Side-chain replacements in a nanobody against a RidA family protein

The target is a RidA family protein from Rhodobacterales, or possibly one domain of it.

Target sequence: MAQSIHVPGLQHTPPIPNAARVGPLLESGGIVGVDPATRQVPEDLAGQCAQMFANMRAILAAAGAEPSQVVKLTVWMVPGAGKEALDAEWLAMWPDAAQRPARQTFDGALKAPVRIQCAFTAWGGVKPHPTKVAAV

Starting nanobody, numbered sequentially along the chain: QVQLQESGGGLVQAGGSLRLSCAASGSISNIYSTGWYRQAPGKEREFVAAIFSNGGTFYADSVKGRFTISRDNAKNTVYLQMNSLKPEDTAVYYCAVLQYNGRWRYYWGQGTQVTVSS

The two are predicted to dock like this:
Amino acid sequence: MAQSIHVPGLQHTPPIPNAARVGPLLESGGIVGVDPATRQVPEDLAGQCAQMFANMRAILAAAGAEPSQVVKLTVWMVPGAGKEALDAEWLAMWPDAAQRPARQTFDGALKAPVRIQCAFTAWGGVKPHPTKVAAV
Amino acid sequence: QVQLQESGGGLVQAGGSLRLSCAASGSISNIYSTGWYRQAPGKEREFVAAIFSNGGTFYADSVKGRFTISRDNAKNTVYLQMNSLKPEDTAVYYCAVLQYNGRWRYYWGQGTQVTVSS
């Protein structure tokens, strides 16, 4: 049976978890730049990117997982969006070029005001002491 | 929680230089990246430059070769050296940090105005 992962403040409107785990396989749902305290997304794309990655880190931590276990990041952006803010967050999470996951970015029909969304697939066991992102 | 103080903004002629500072105080441990963003009148906030905990840097294409981000760990301060300034660089510049203190969170400064006259 899947283990459902929930992060307070990041709950979806439908009755779905933030992520699910079966053995070493961890799959996230959709991750957007919602502020867990206000339930609002920033107006600007750069702010949404920043919050979306902060939310991804929270979901990974709640699952007992680390960025190094991510195999693929899938990203949807509104058409024509620049990727510089996304790339800044990407490099902050995976600074070592030899240890980055796969990434695929699509144009998406995202529901306003959301301008960026992601989902990840991760592989590996639950860490007994979740590590903060290492300085790399 | 971390507290951020930006400084170094002002009025400068095109082709001039400014250095912005972002001083971090309070709870300053577990900072994983520091970035500069800017917002011009009538435009949305956009990414400018970032420095990561391992010292790596990343720049927006519009500022590469003109702007340099650096960090002084002894002063807990991140700098943005802005050279060859253009009127298009006119904006409020914000610093932001990613920090973990039981939860992952971005903290944003109040902003400093940079005005480049033609």

All structures and outcomes here are computed predictions, and none comes from an experiment.

Q: What happens when the starting nanobody takes Y to D at position 32 (CDR1), F to K at 52 (CDR2) and R to L at 103 (CDR3)?

A: The variant is a predicted loss. Y32 hydrogen-bonds to the backbone of target V133, while D32 finds no stable partner. F52 rests against target L91 and A92, whereas K52 lies near target R57, where like charges may repel. The binder shifts and L103 reaches target P36 and A37. The start remains the running best.

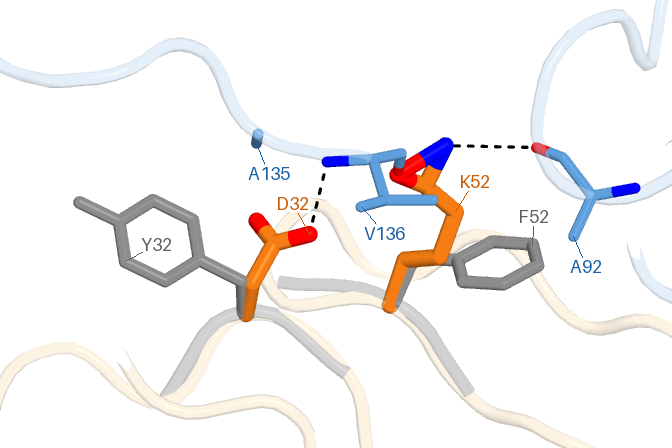
F to K at 52 and Y to D at 32 near target A92, A135 and V136, with the old binder overlaid on the new pose, old side chains gray, new ones orange and target residues blue. The close-ups each come from a single predicted structure, whose polar contacts are dashed; only those that persist from model to model count as bonds in the text.

Q: How does the binder fare with N to M at position 54 (CDR2) and Y to N at 106 (CDR3)?

A: A large loss is predicted, with no reliable placement on the target. In the running best, N54 touches target P95, and Y106 lies against target A50 and hydrogen-bonds to E89. Asparagine may be too short to do both jobs of that tyrosine, though M54 could also contribute.

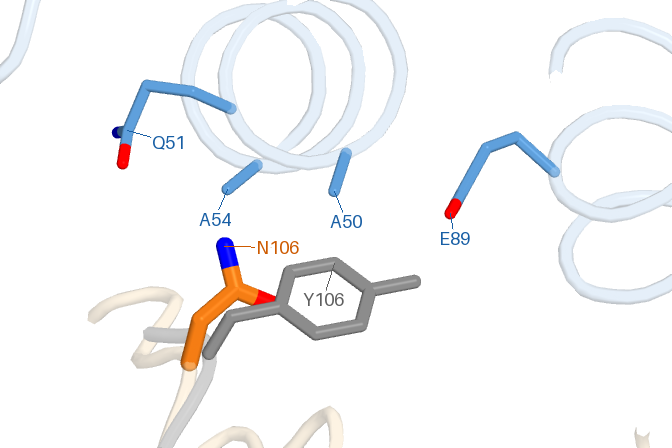
Y to N at 106 near target A50, A54 and E89, overlaid on the earlier pose.

Q: What about F to K at position 52 with Q to D at 99 (CDR3)?

A: This is a large predicted loss, and the binder's position becomes uncertain. Q99 has no lasting target contact to give up, so suspicion falls on trading the F52 ring for a charge beside the nonpolar target residues L91 and A92.

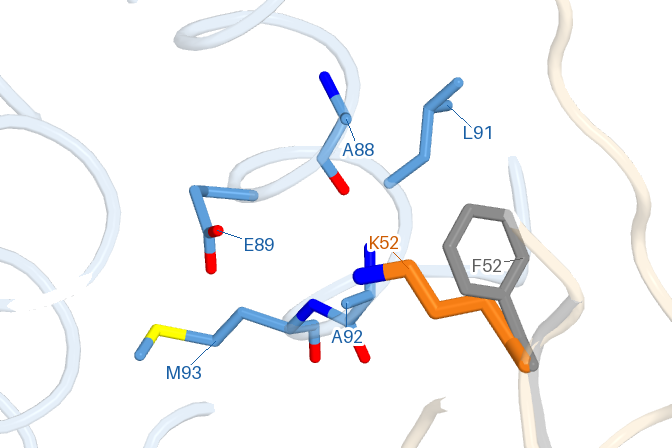
F to K at 52 near target L91 and A92, overlaid on the earlier pose.

Q: What follows from Y to R at position 32 and S to R at 33, both in CDR1?

A: The prediction is a large loss, without a dependable pose. The variant removes the ring that meets target V133 and puts a long side chain where S33 only grazes target A92. Adjacent arginines may crowd or repel each other.

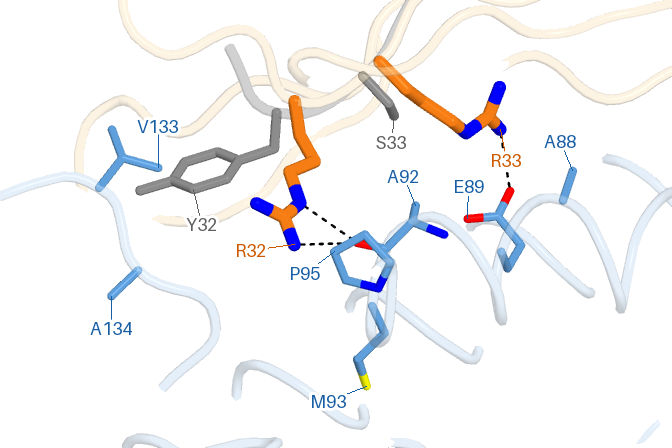
Y to R at 32 and S to R at 33 near target A92 and V133.

Q: How do N to S at position 30 (CDR1), F to K at 52 and F to Y at 58 (CDR2) work together?

A: They bring a large predicted loss and no trustworthy complex. N30 has no regular partner, and tyrosine keeps the ring that F58 sets against target E84, D87, A88 and L91. K52, common to several losing variants, is the likeliest cause.

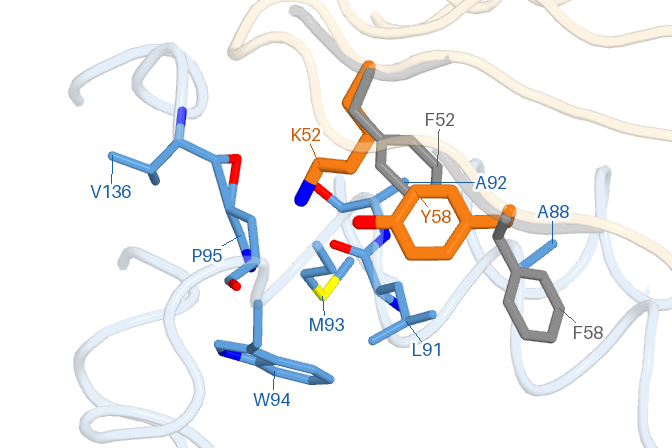
F to Y at 58 and F to K at 52 near target A88, L91 and A92, overlaid on the earlier pose.

Q: What comes of Y to D at position 32, S to K at 33 and F to Y at 58?

A: The variant is a predicted gain and becomes the running best, carrying all three replacements forward. D32 gives up the tyrosine's contact with target V133 but forms a salt bridge with target R57. K33 bridges to target E89 and lies against A92, which serine only brushed. Y58 keeps the phenylalanine's contacts and adds a hydrogen bond to target D87.

Matching charges and a well-placed hydroxyl plausibly explain the gain, but no replacement earns the credit alone. D32 and Y58 each appear earlier in losing variants that contain K52, so the surrounding residues seem to matter.

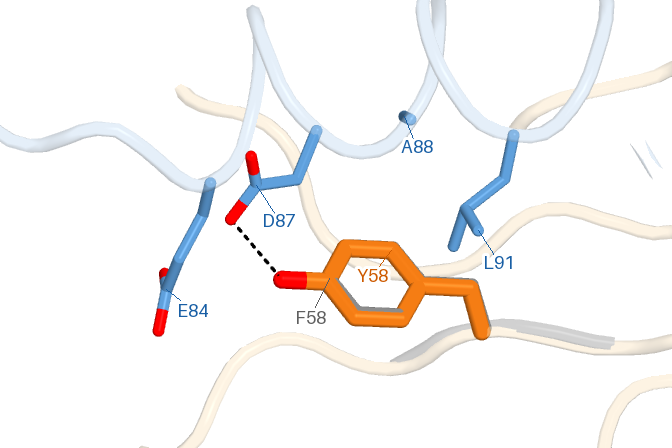
F to Y at 58 beside target E84, D87, A88 and L91.

Q: What is the effect of N to A at position 30, D to Q at 32 and Y to T at 100 (CDR3)?

A: A large predicted loss results, leaving the pose unresolved. N30 only skims target A135 and Y100 has no consistent contact. The clearest cost is probably at 32, where neutral glutamine cannot reproduce the salt bridge with target R57.

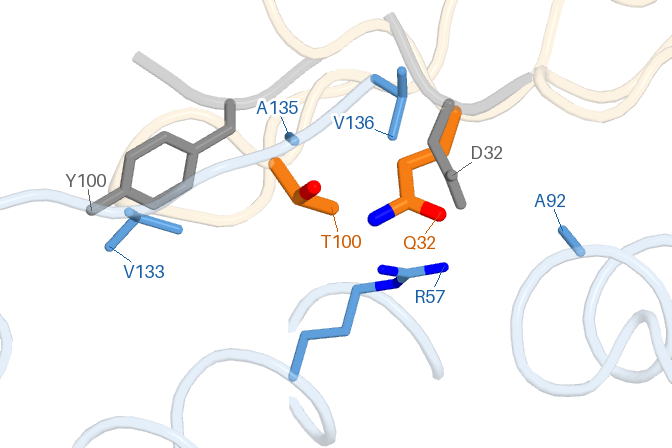
D to Q at 32 and Y to T at 100 near target R57, V133 and A135, overlaid on the earlier pose.

Q: And F to H at position 52 with Y to D at 58?

A: The pair gives a large predicted loss, with no settled pose. Both original rings lie on the target helix around L91. Histidine is more polar than phenylalanine, and aspartate would bring negative charge toward target E84 and D87, so either could spoil the fit.

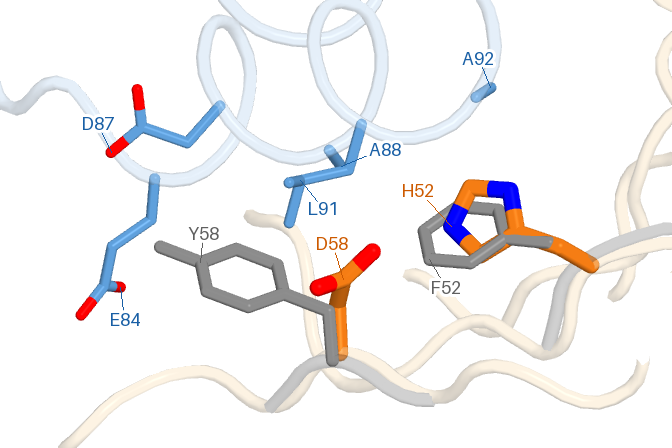
Y to D at 58 and F to H at 52 near target E84, D87, L91 and A92, overlaid on the earlier pose.

Q: How about Y to R at position 58, Y to H at 100 and R to F at 103?

A: The predicted loss is large, and the binder cannot be placed with confidence. Y100 and R103 have little hold on the target to begin with. Arginine at 58 might seem suited to target E84 and D87, but it may not replace a flat ring against A88 and L91.

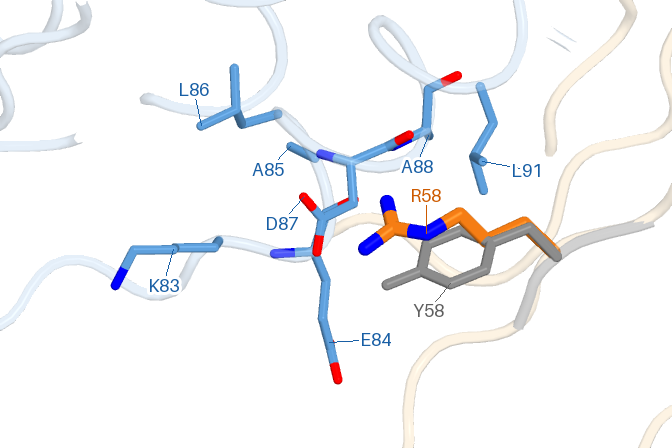
Y to R at 58 near target E84, D87, A88 and L91, overlaid on the earlier pose.

Q: What do I to T at position 28 (CDR1) and R to L at 103 do?

A: They yield a predicted gain, and both enter the running best. Position 28 has no stable target contact before or after. R103 lightly brushes target V7, P8, P36 and A58, while L103 keeps no regular partner. These contacts do not explain the gain.

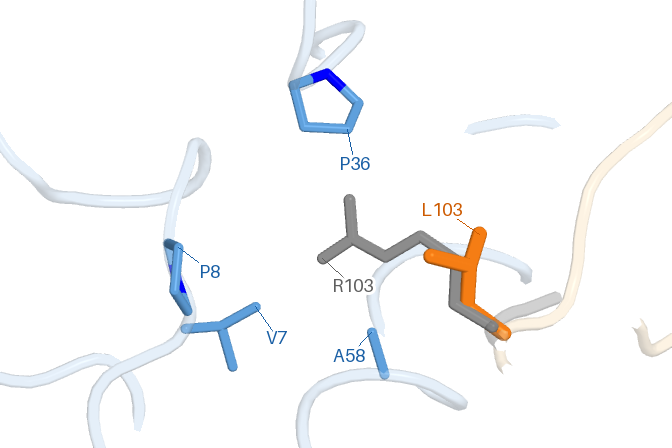
R to L at 103 near target V7, P8, P36 and A58.

Q: Where do F to K at position 52, G to N at 56 (CDR2) and Q to D at 99 lead?

A: They lead to a predicted loss. K52 again leaves target L91 and A92 and sits near the positive R57, while positions 56 and 99 stay out of steady contact. The binder shifts, taking K33 off target A92 and framework F47 off target E84. Losing the ring at 52 plausibly unsettles its neighbors.

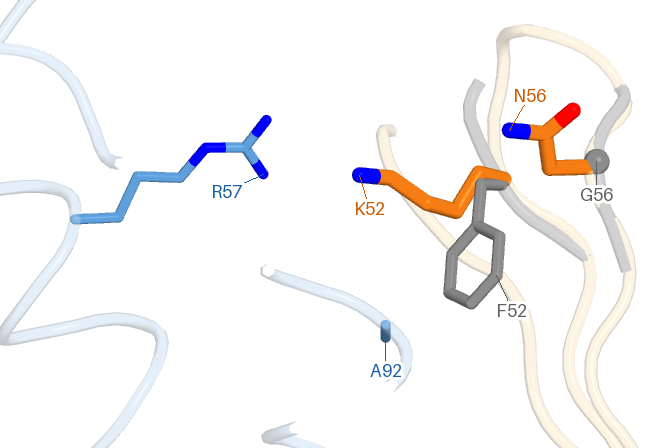
F to K at 52 and G to N at 56 near target R57 and A92, with the old binder overlaid on the new pose.

Q: What if the binder takes D to Y at position 32 and Y to N at 58?

A: The outcome is a large predicted loss, with no convincing pose. Restoring tyrosine at 32 removes the charge that pairs with target R57. Asparagine at 58 can form hydrogen bonds, but probably covers too little of target A88 and L91.

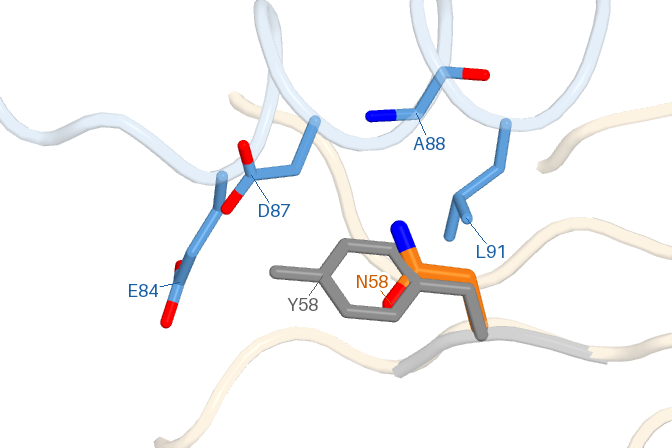
Y to N at 58 near target E84, D87, A88 and L91, overlaid on the earlier pose.

Q: What results from S to I at position 29 (CDR1), N to W at 54 and W to E at 104 (CDR3)?

A: A large loss is predicted, and the placement is unreliable. S29 has no steady partner, N54 just grazes target P95, and W104 lies against target R57. Glutamate could in principle pair with that arginine, but the broad ring may matter more. The added bulk at 54 could also interfere.

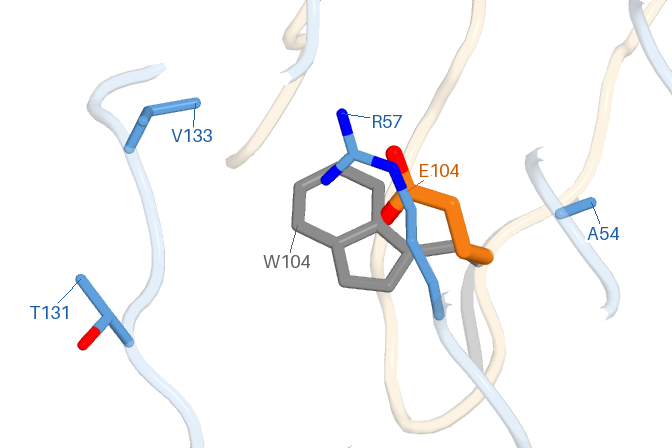
W to E at 104 near target A54 and R57, overlaid on the earlier pose.

Q: How does the design respond to N to R at position 54, Y to K at 58 and W to Y at 104?

A: It takes a large predicted loss and has no clear pose. K58 removes the ring and hydroxyl that meet target L91 and D87, Y104 offers target R57 a smaller ring, and R54 adds charge near target P95. Their separate effects cannot be told apart.

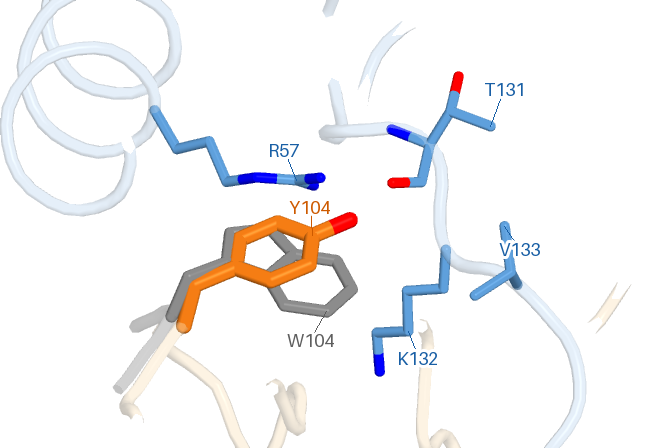
W to Y at 104 near target R57 and V133, overlaid on the earlier pose.

Q: What happens with N to S at position 30, D to Y at 32 and Y to S at 100?

A: This variant shows a predicted loss. Y32 touches target R57 and V133 and hydrogen-bonds to R57, but the salt bridge is gone. In the running best, Y100 now rests on target K132 and N30 brushes it, and neither serine keeps that contact. The binder also shifts, so the new tyrosine contacts apparently fail to cover the cost.

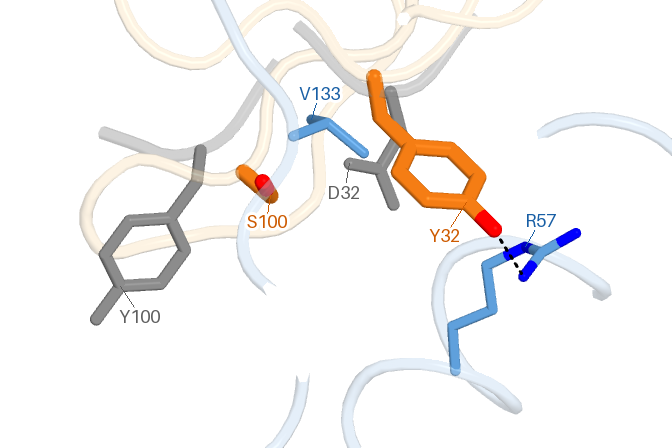
D to Y at 32 and Y to S at 100 near target R57 and V133, with the old binder overlaid on the new pose.

Q: What about D to N at position 32, K to H at 33 and Y to W at 58?

A: The result is a large predicted loss, with the pose in doubt. Asparagine and mostly neutral histidine would give up the salt bridges to target R57 and E89. Tryptophan stays aromatic, but is bulkier and lacks the hydroxyl that bonds to target D87.

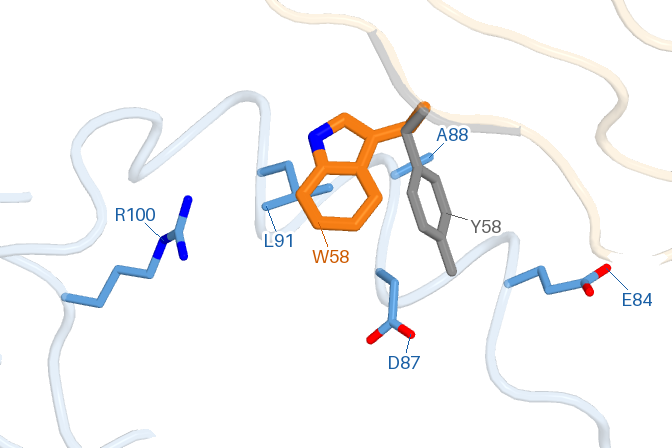
Y to W at 58 near target E84, D87, A88 and L91, overlaid on the earlier pose.

Q: How do T to M at position 28, D to L at 32 and F to L at 52 fare?

A: Together they make a large predicted loss. M28, like threonine, has no stable contact. L32 touches target R57 without pairing with its charge, and L52 keeps target A92 but loses L91. The binder shifts, drawing framework F47 off target E84 and A85. Nonpolar character alone seems insufficient here.

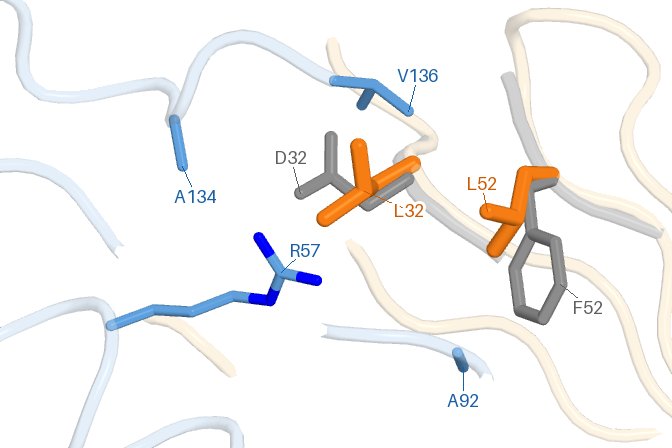
D to L at 32 and F to L at 52 near target R57 and A92, with the old binder overlaid on the new pose.

Q: What follows from T to G at position 34 (CDR1) and S to F at 53 (CDR2)?

A: A large predicted loss follows, although neither position holds a steady target contact before or after. The pose moves, and K33 loses target A92. Direct contacts at the replaced positions offer no explanation, but both adjoin interface residues and may affect loop shape.

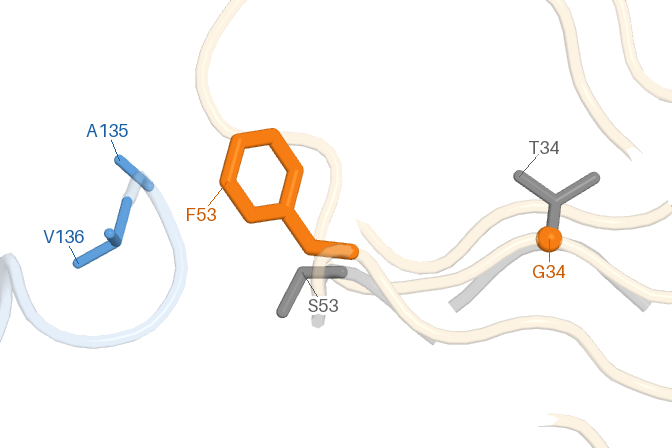
S to F at 53 and T to G at 34 near target A135 and V136, with the old binder overlaid on the new pose.

Q: Which design is best overall?

A: It is the one with I to T at position 28, Y to D at 32, S to K at 33, F to Y at 58 and R to L at 103. It is a large predicted gain over the start, and its interface is modelled with confidence.

Final sequence: QVQLQESGGGLVQAGGSLRLSCAASGSTSNIDKTGWYRQAPGKEREFVAAIFSNGGTYYADSVKGRFTISRDNAKNTVYLQMNSLKPEDTAVYYCAVLQYNGLWRYYWGQGTQVTVSS

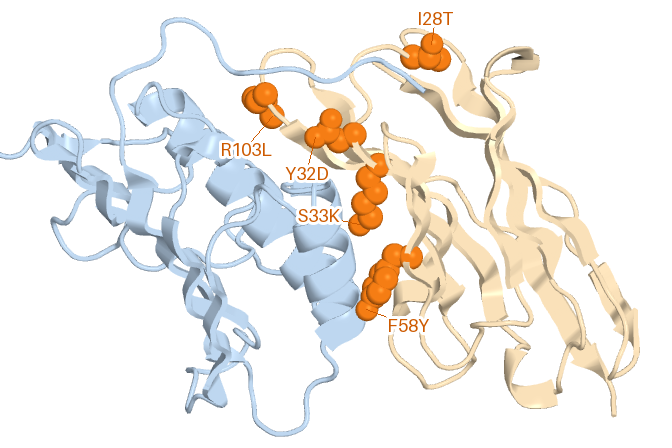
The whole final complex, with the target pale blue, the binder pale orange and side chains that differ from the start as orange spheres.

Q: What does this target want from a binder?

A: The predictions favor aromatic rings along the target helix from E84 to A92: framework F47 against E84, A85 and A88, F52 against L91 and A92, and Y58 against A88 and L91 with a hydrogen bond to D87. They also favor matched charges in CDR1, with acidic D32 facing target R57 and basic K33 facing target E89.

In CDR3, the favored design sets W104 on target R57, Y100 on target K132, and Y106 on target A50 with a hydrogen bond to E89. In the framework, Y37 meets target A46, E44 and R45 form salt bridges with target R115 and D44 respectively, and D61 makes a backbone hydrogen bond with target E84. These framework positions are never varied.

The predictions disfavor replacing F52, especially with lysine, putting a charged, small or bulkier residue at 58, and neutralizing the CDR1 charges once they are paired. Variants that replace W104 or Y106 also lose, and even positions without target contact are not automatically safe to change. Every variant combines replacements, so these preferences are inferred from patterns across them.